Nanobody variants against a bacterial Killer protein

A surface that mixes charged and nonpolar side chains poses a chemical problem: a binder must cover the greasy parts without leaving nearby charges stripped of water and unpaired. This site on the bacterial Killer protein is such a surface, with arginine, lysine and aspartate lying among methionine, alanine and proline.

Target sequence: MSIRSFASKATETLFRTGRHKDFSGIAKVAVRKLDMLEAATVLQDLRSPPANHLEALKGDRAGQHSIRINDQFRICFIWGSSGPEQVEIVDYH

Starting nanobody (VHH) sequence: QLQLVESGGGLVQAGGSMRLSCAASRNVIDFWTGWHRQAPGKQRELVAKIIGDLIKYADSVKGRFTISRDNTKNTVYLQMNSLKVEDTAVYYCAADDDEYGKDYWGQGTQVTVSS

Computed backbone of the complex, before any changes:
Amino acid sequence: MSIRSFASKATETLFRTGRHKDFSGIAKVAVRKLDMLEAATVLQDLRSPPANHLEALKGDRAGQHSIRINDQFRICFIWGSSGPEQVEIVDYH
Amino acid sequence: QLQLVESGGGLVQAGGSMRLSCAASRNVIDFWTGWHRQAPGKQRELVAKIIGDLIKYADSVKGRFTISRDNTKNTVYLQMNSLKVEDTAVYYCAADDDEYGKDYWGQGTQVTVSS
Repeated sequence: MSIRSFASKATETLFRTGRHKDFSGIAKVAVRKLDMLEAATVLQDLRSPPANHLEALKGDRAGQHSIRINDQFRICFIWGSSGPEQVEIVDYH
Repeated sequence: QLQLVESGGGLVQAGGSMRLSCAASRNVIDFWTGWHRQAPGKQRELVAKIIGDLIKYADSVKGRFTISRDNTKNTVYLQMNSLKVEDTAVYYCAADDDEYGKDYWGQGTQVTVSS
């Protein structure tokens, strides 16, 4: 299902163009993970590959999920009825 | 390390069908694996790719091409129907390593669609 909205312009620019200065070292992997979000039809599709580490978030991000880019970056999103919403690359260092 | 070998290309008349195969040296369920193509004088472009149960198609091939994977044979297929002269290109099998962003490419197979 198509991504419905982004929570950051930087994430949207990276997805649409393949490049953004804030994500230059992870751009290739990040776009591939964003492609997975866009292609998924049910949330469970994102459990493969296992390296996604699909996780339901808690606290300030309750109601969101994340998939892993690497040890520093994750993609956070709301799994909406019409597709992923509020998609954002987040630095977890 | 991952090796990819394409087969199935050749000459076909417009409106015809052709099936490409990409044999991988190991299981590729967890790789974005699929096909890119490059026509003379043009940039290489994505045609279709699959990972797990997720599939993505280029807009230009939706409804005409179907990608699939046989995990018992480590093989990805591209069924191409309703072929057009514009589909003439070298077709490359490619796989993307999820964690490290490493790309693996086959040597390519020529598809020529004649009128």

All structures and binding effects described here were predicted by a model, and none was measured in an experiment. Residues are numbered sequentially along each chain, without an antibody scheme. Each design was made from, and compared with, the best design up to that point, called the parent.

Design 1 carried L54Y in CDR2, and predicted binding was greatly reduced. The leucine had nestled among target M36, A39, A40 and D45. With tyrosine, the model found no reliable placement for the nanobody, perhaps because a long, rigid ring could not fit where the branched leucine had.

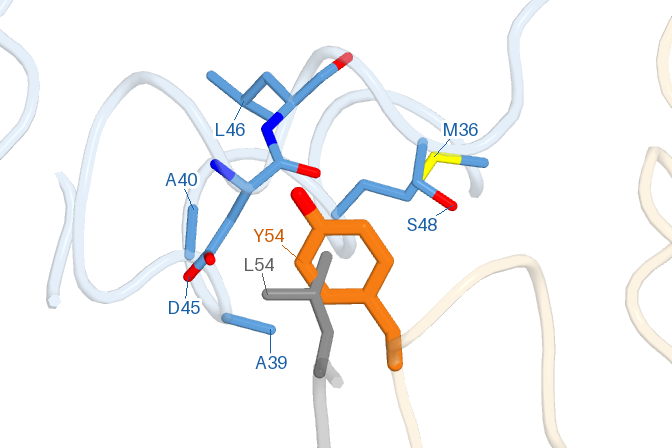
L54Y is shown near target M36, A39, A40 and D45, with the old side chain gray, the new one orange and target residues blue. In every panel, a dashed line is a polar contact in that particular model; the discussion ignores those that don't recur across predictions.

In design 2, D97S in CDR3 left predicted binding essentially unchanged. The aspartate had hydrogen-bonded to target R32 through its backbone, whereas serine only grazed that residue. The backbone hydrogen bond from binder G101 moved from target R32 to K28, suggesting that the loop could rearrange at little cost. The mutation was not kept.

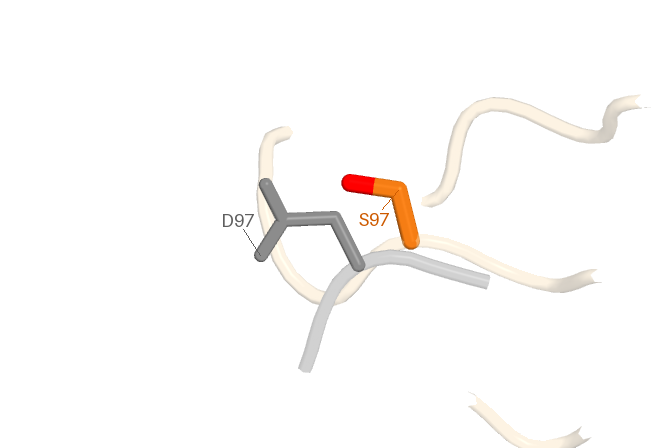
D97S is shown, with no target residue near enough to draw.

D30I/K49M made design 3 less likely to bind, by the model. Binder D30 in CDR1 had rested against target P49, and binder K49 in CDR2 had formed a salt bridge with target D35. Methionine cannot replace that charge, but the new complex was uncertain and neither mutation was tested alone.

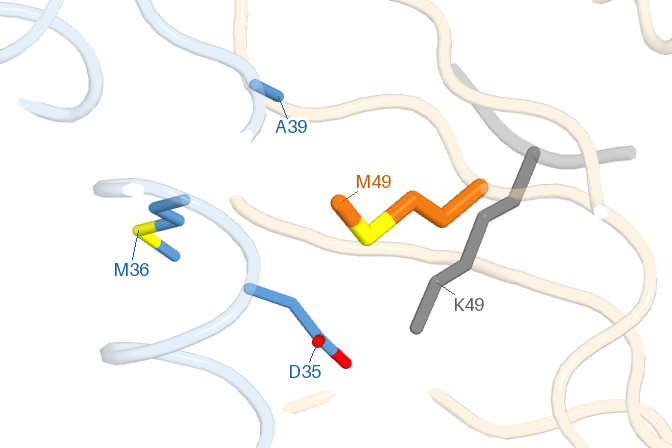
K49M is shown with target D35, M36 and A39.

Design 4 combined I51W/G101Y, which was computed to be strongly unfavorable. In the parent, I51 of CDR2 lay against target M36 and P49, while the backbone of G101 in CDR3 bonded to target R32. No dependable pose emerged. Either large ring might have crowded the interface, and replacing glycine could also have restricted the loop.

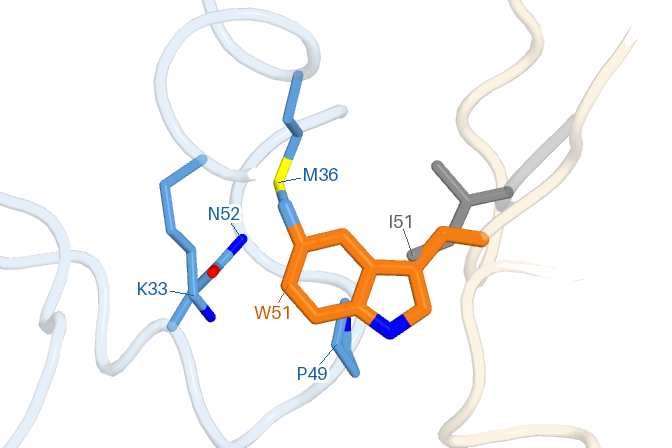
I51W is shown with target K33, M36, P49 and N52.

With K56N in CDR2, design 5 had reduced predicted binding. Like binder K49, this lysine had paired with target D35. Asparagine is shorter and neutral, so loss of the salt bridge was a plausible cause, although the modelled complex was too uncertain to show new contacts.

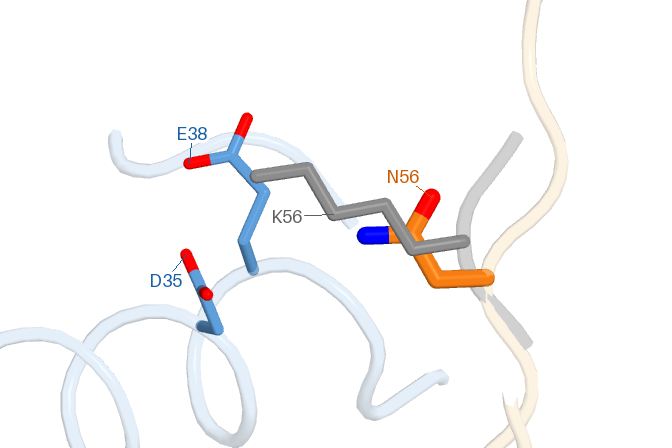
K56N is shown beside target D35 and E38.

Design 6 introduced G52F in CDR2, and predicted binding stayed about level. Glycine had scarcely reached target S48, whereas phenylalanine lay against both S48 and P49. Binder D30 and I51 lost their own contacts with P49, however, so the ring seemed to trade one set of contacts for another. The starting design remained the parent.

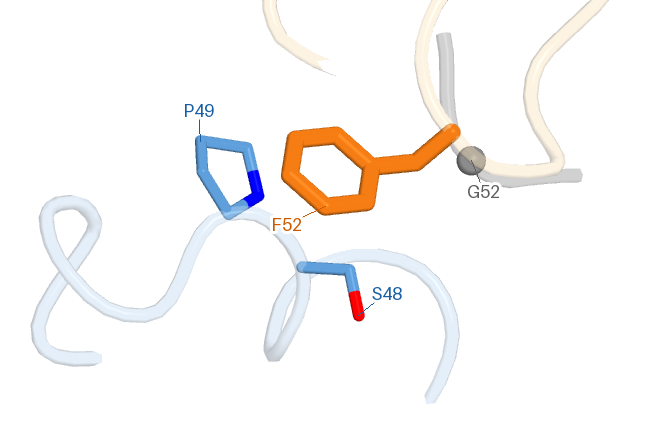
G52F is shown beside target S48 and P49.

Design 7, W32R/L54R, was much less likely to bind, by the model. Binder W32 in CDR1 had covered target R32, D35 and M36 and hydrogen-bonded to the backbone of that arginine, while L54 covered the neighboring patch. The model could not settle on a pose. Positive charges probably suited these packing sites poorly, though their separate effects were unknown.

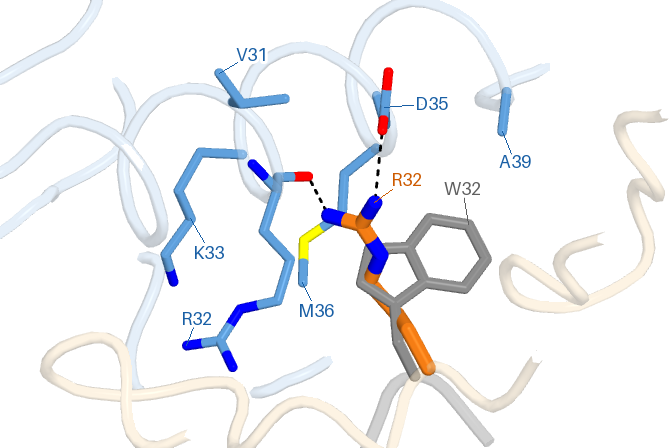
Binder W32R is shown with target R32, K33, D35 and M36.

W32F, in design 8, reduced predicted binding. Phenylalanine is still aromatic, but it is smaller than tryptophan and lacks the ring NH that can donate a hydrogen bond to the target backbone. Without a trustworthy pose, it was unclear which difference mattered.

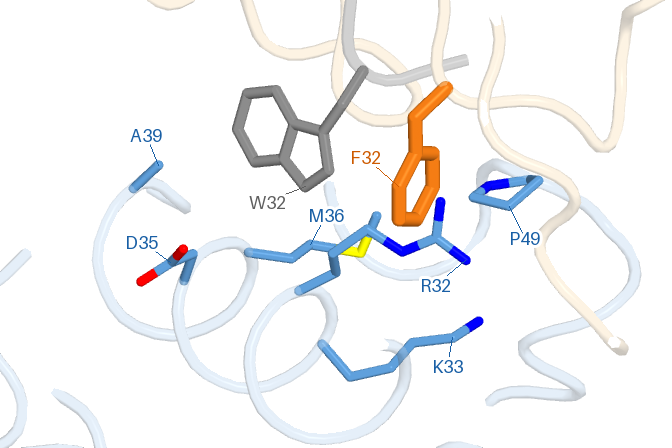
Binder W32F is shown with target R32, D35, M36 and P49.

Design 9 carried D53S in CDR2, and predicted binding was improved. The aspartate had made no steady contact, whereas serine hydrogen-bonded to target D45. A small hydroxyl is a natural partner for a carboxylate, and removing a negative charge may also have eased repulsion. This design became the parent.

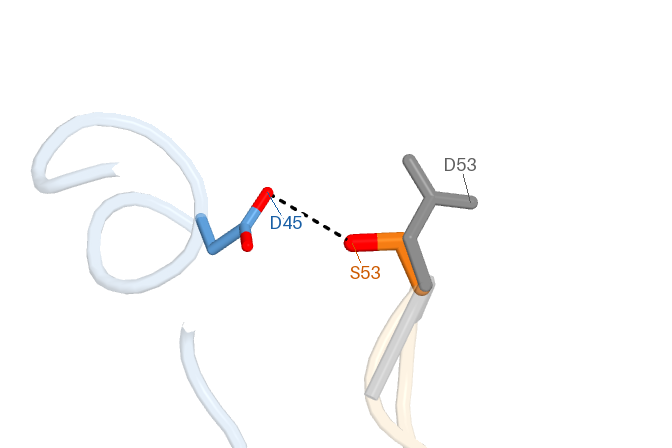
D53S is shown beside target D45.

In design 10, W32M was computed to be favorable. Methionine kept only the packing against target R32, and the nanobody shifted. Binder I29 now met target P50, and D30 left P49 to touch A51 and hydrogen-bond to its backbone. The salt bridge from binder K49 to D35 and the hydrogen bond from S53 to D45 were lost. The flexible side chain may have permitted a pose whose new CDR1 contacts outweighed those losses. W32M was carried forward with D53S.

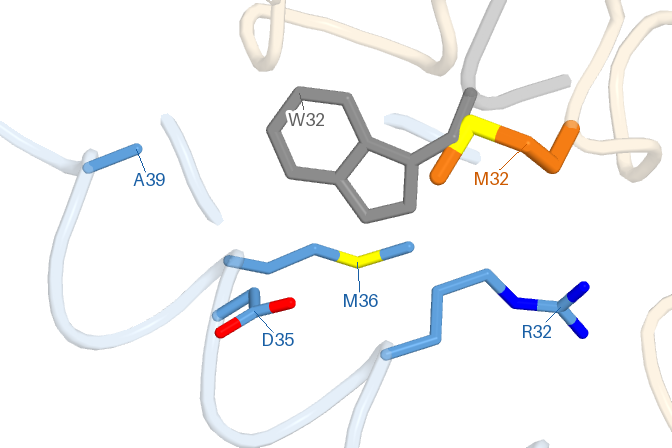
Binder W32M is shown with target R32, D35, M36 and A39.

Design 11 added D30N/D96F, and predicted binding fell sharply. Asparagine preserved both interactions with target A51. In CDR3, binder D96 had formed a salt bridge with target K28, and phenylalanine instead leaned on target R32. The lost charge pair was a possible cause, but this design alone could not separate the mutations.

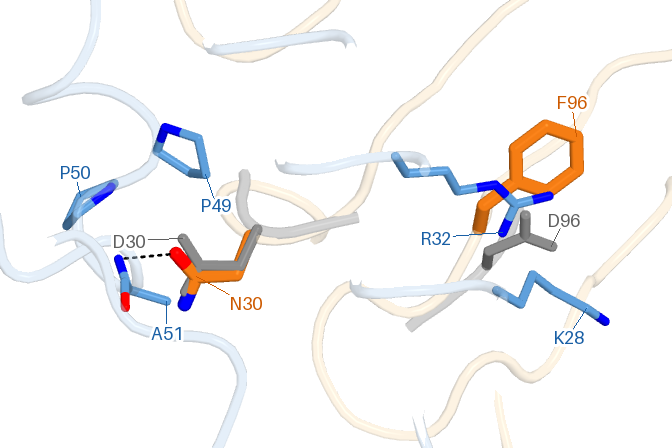
D30N/D96F is shown with target K28, R32, P49, P50 and A51.

D96F by itself, design 12, was also computed to be strongly unfavorable, and it gave no reliable pose. This mutation was therefore enough to cause a large predicted loss in this parent, which suggested that the shifted arrangement depended on binder D96 pairing with target K28.

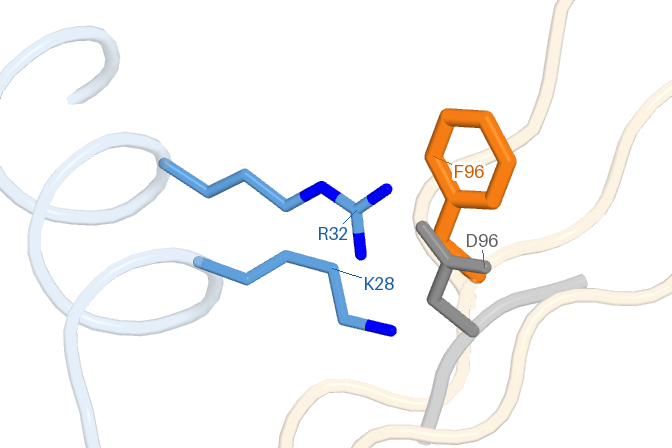
D96F is shown beside target K28 and R32.

Design 13, the reversion S53D, was less likely to bind, by the model. Serine had still touched target D45 in this parent, and aspartate put a second negative charge close to it. Together with design 9, this pointed to repulsion between the carboxylates.

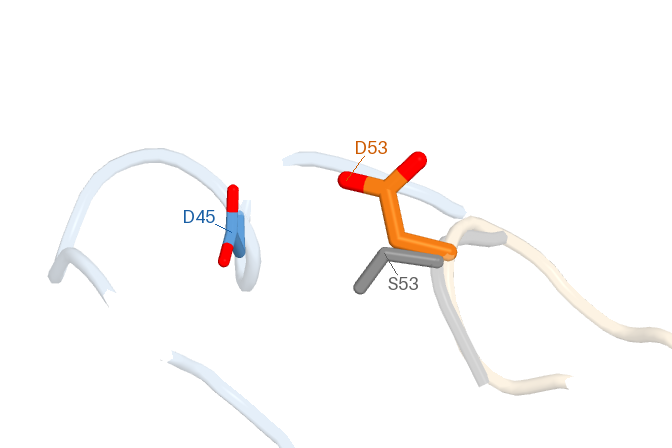
S53D is shown beside target D45.

M32E left the predicted binding of design 14 about the same. Glutamate kept the packing against target R32 and added a salt bridge, but the backbones of binder D97 and D98 lost their hydrogen bonds to that arginine. The gains and losses may have cancelled, and the parent kept its methionine.

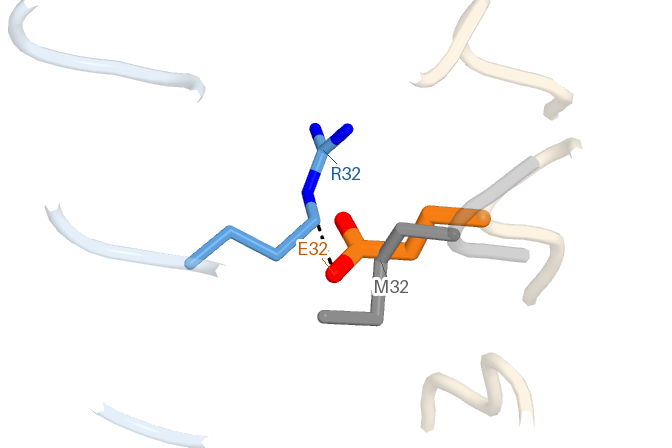
Binder M32E is shown beside target R32.

In design 15, D30W greatly reduced predicted binding. The aspartate had sat against target A51 and bonded to its backbone, as asparagine also could. Tryptophan was probably too bulky for that close polar contact, although the model offered no credible complex to inspect.

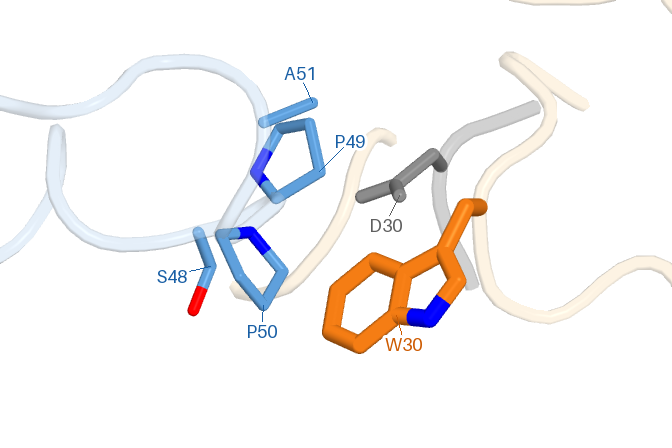
D30W is shown with target S48, P49, P50 and A51.

Design 16 combined M32W/D96F, and predicted binding was improved. The pose shifted again: tryptophan regained its hydrogen bond and its packing across target R32, D35 and M36, while phenylalanine rested on R32. Binder K49 paired with target D35 once more, and D30 returned to P49. This became the parent.

Design 16 differed from design 9 only by D96F, and it outranked design 10, which had itself outranked design 9. Phenylalanine thus appeared helpful alongside binder W32 despite being harmful alongside M32. An aromatic ring can lie favorably against arginine, but here it may have needed the pose that tryptophan supported.

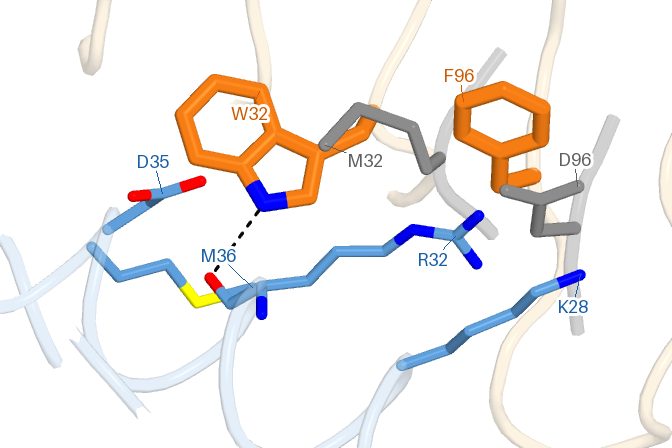
Binder M32W/D96F is shown with target K28, R32, D35 and M36.

With D98I in CDR3, design 17 was about as likely to bind as its parent, by the model. Aspartate had touched target V29 and formed a salt bridge with R32. Isoleucine instead contacted target K33, M36 and P49, while binder E99 lost its salt bridge to target R68. New packing apparently helped offset the lost charge pairs, and the mutation was not retained.

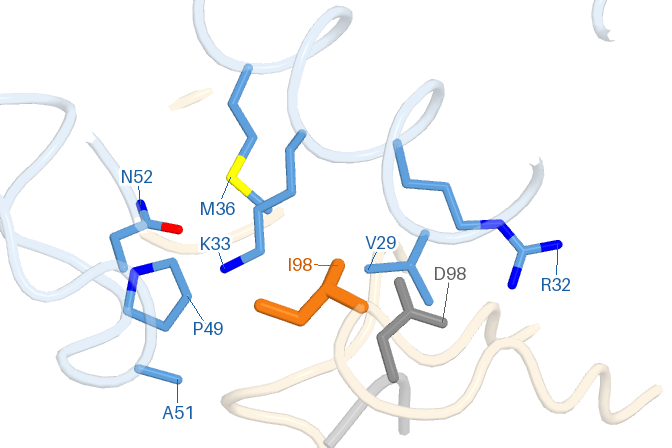
D98I is shown with target V29, R32, K33, M36 and P49.

S53L/F96L, in design 18, was computed to be strongly unfavorable. Binder L53 could not make the serine's hydrogen bond and only brushed target D45 and S48. Binder L96 still touched target R32, though without a flat aromatic face, and D98 lost its salt bridge to that arginine. Either mutation, or both, could have been responsible.

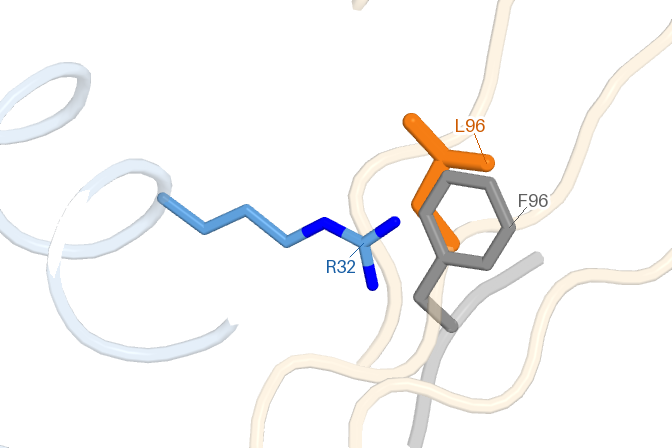
F96L is shown beside target R32.

Design 19 carried F31L in CDR1 and was more likely to bind, by the model. Neither side chain made steady contact with the target, and binder D103 lost a salt bridge to target R32, so the contacts did not explain the gain. An effect on the loop's own shape was possible. The mutation was kept.

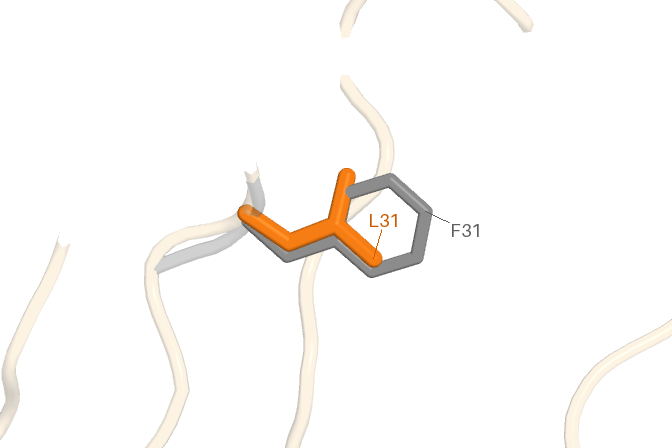
F31L is shown, with no target residue near enough to draw.

Design 19 was the best overall. It differed from the start by F31L/D53S/D96F, with greatly improved predicted binding and a confidently modelled interface.

Final sequence: QLQLVESGGGLVQAGGSMRLSCAASRNVIDLWTGWHRQAPGKQRELVAKIIGSLIKYADSVKGRFTISRDNTKNTVYLQMNSLKVEDTAVYYCAAFDDEYGKDYWGQGTQVTVSS

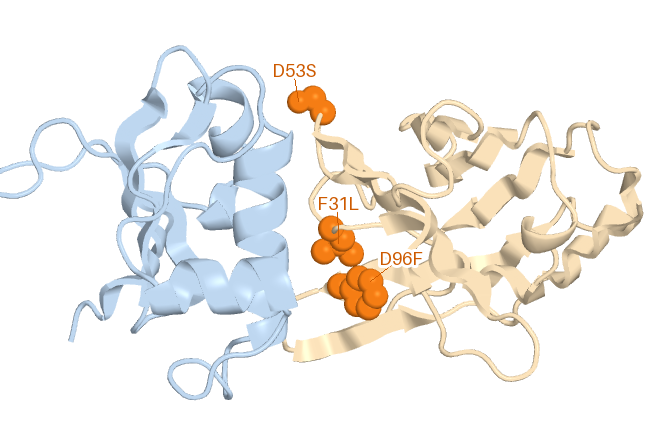
The final complex is shown with the target pale blue, the binder pale orange and side chains that differ from the start as orange spheres.

Against this target, the predictions favor a nonpolar center bordered by matched charges. Binder W32, I51 and L54 surround target M36, and F96 joins W32 against target R32. Around them, binder K49 and K56 pair with target D35, while D98 and E99 pair with target R32 and R68. Serine is preferred to aspartate at binder position 53, near target D45, and leucine to phenylalanine at position 31. Positions 52, 97 and 98 each tolerated the substitution tried.

The predictions argue against large rings at binder positions 30 and 54 and against losing the lysine at 56. Less certainly, because the mutations came in pairs, they disfavor extra bulk at 51 or arginine in the nonpolar center. They also favor choosing binder positions 32 and 96 together: aspartate at 96 with methionine at 32, or, better still, phenylalanine with tryptophan.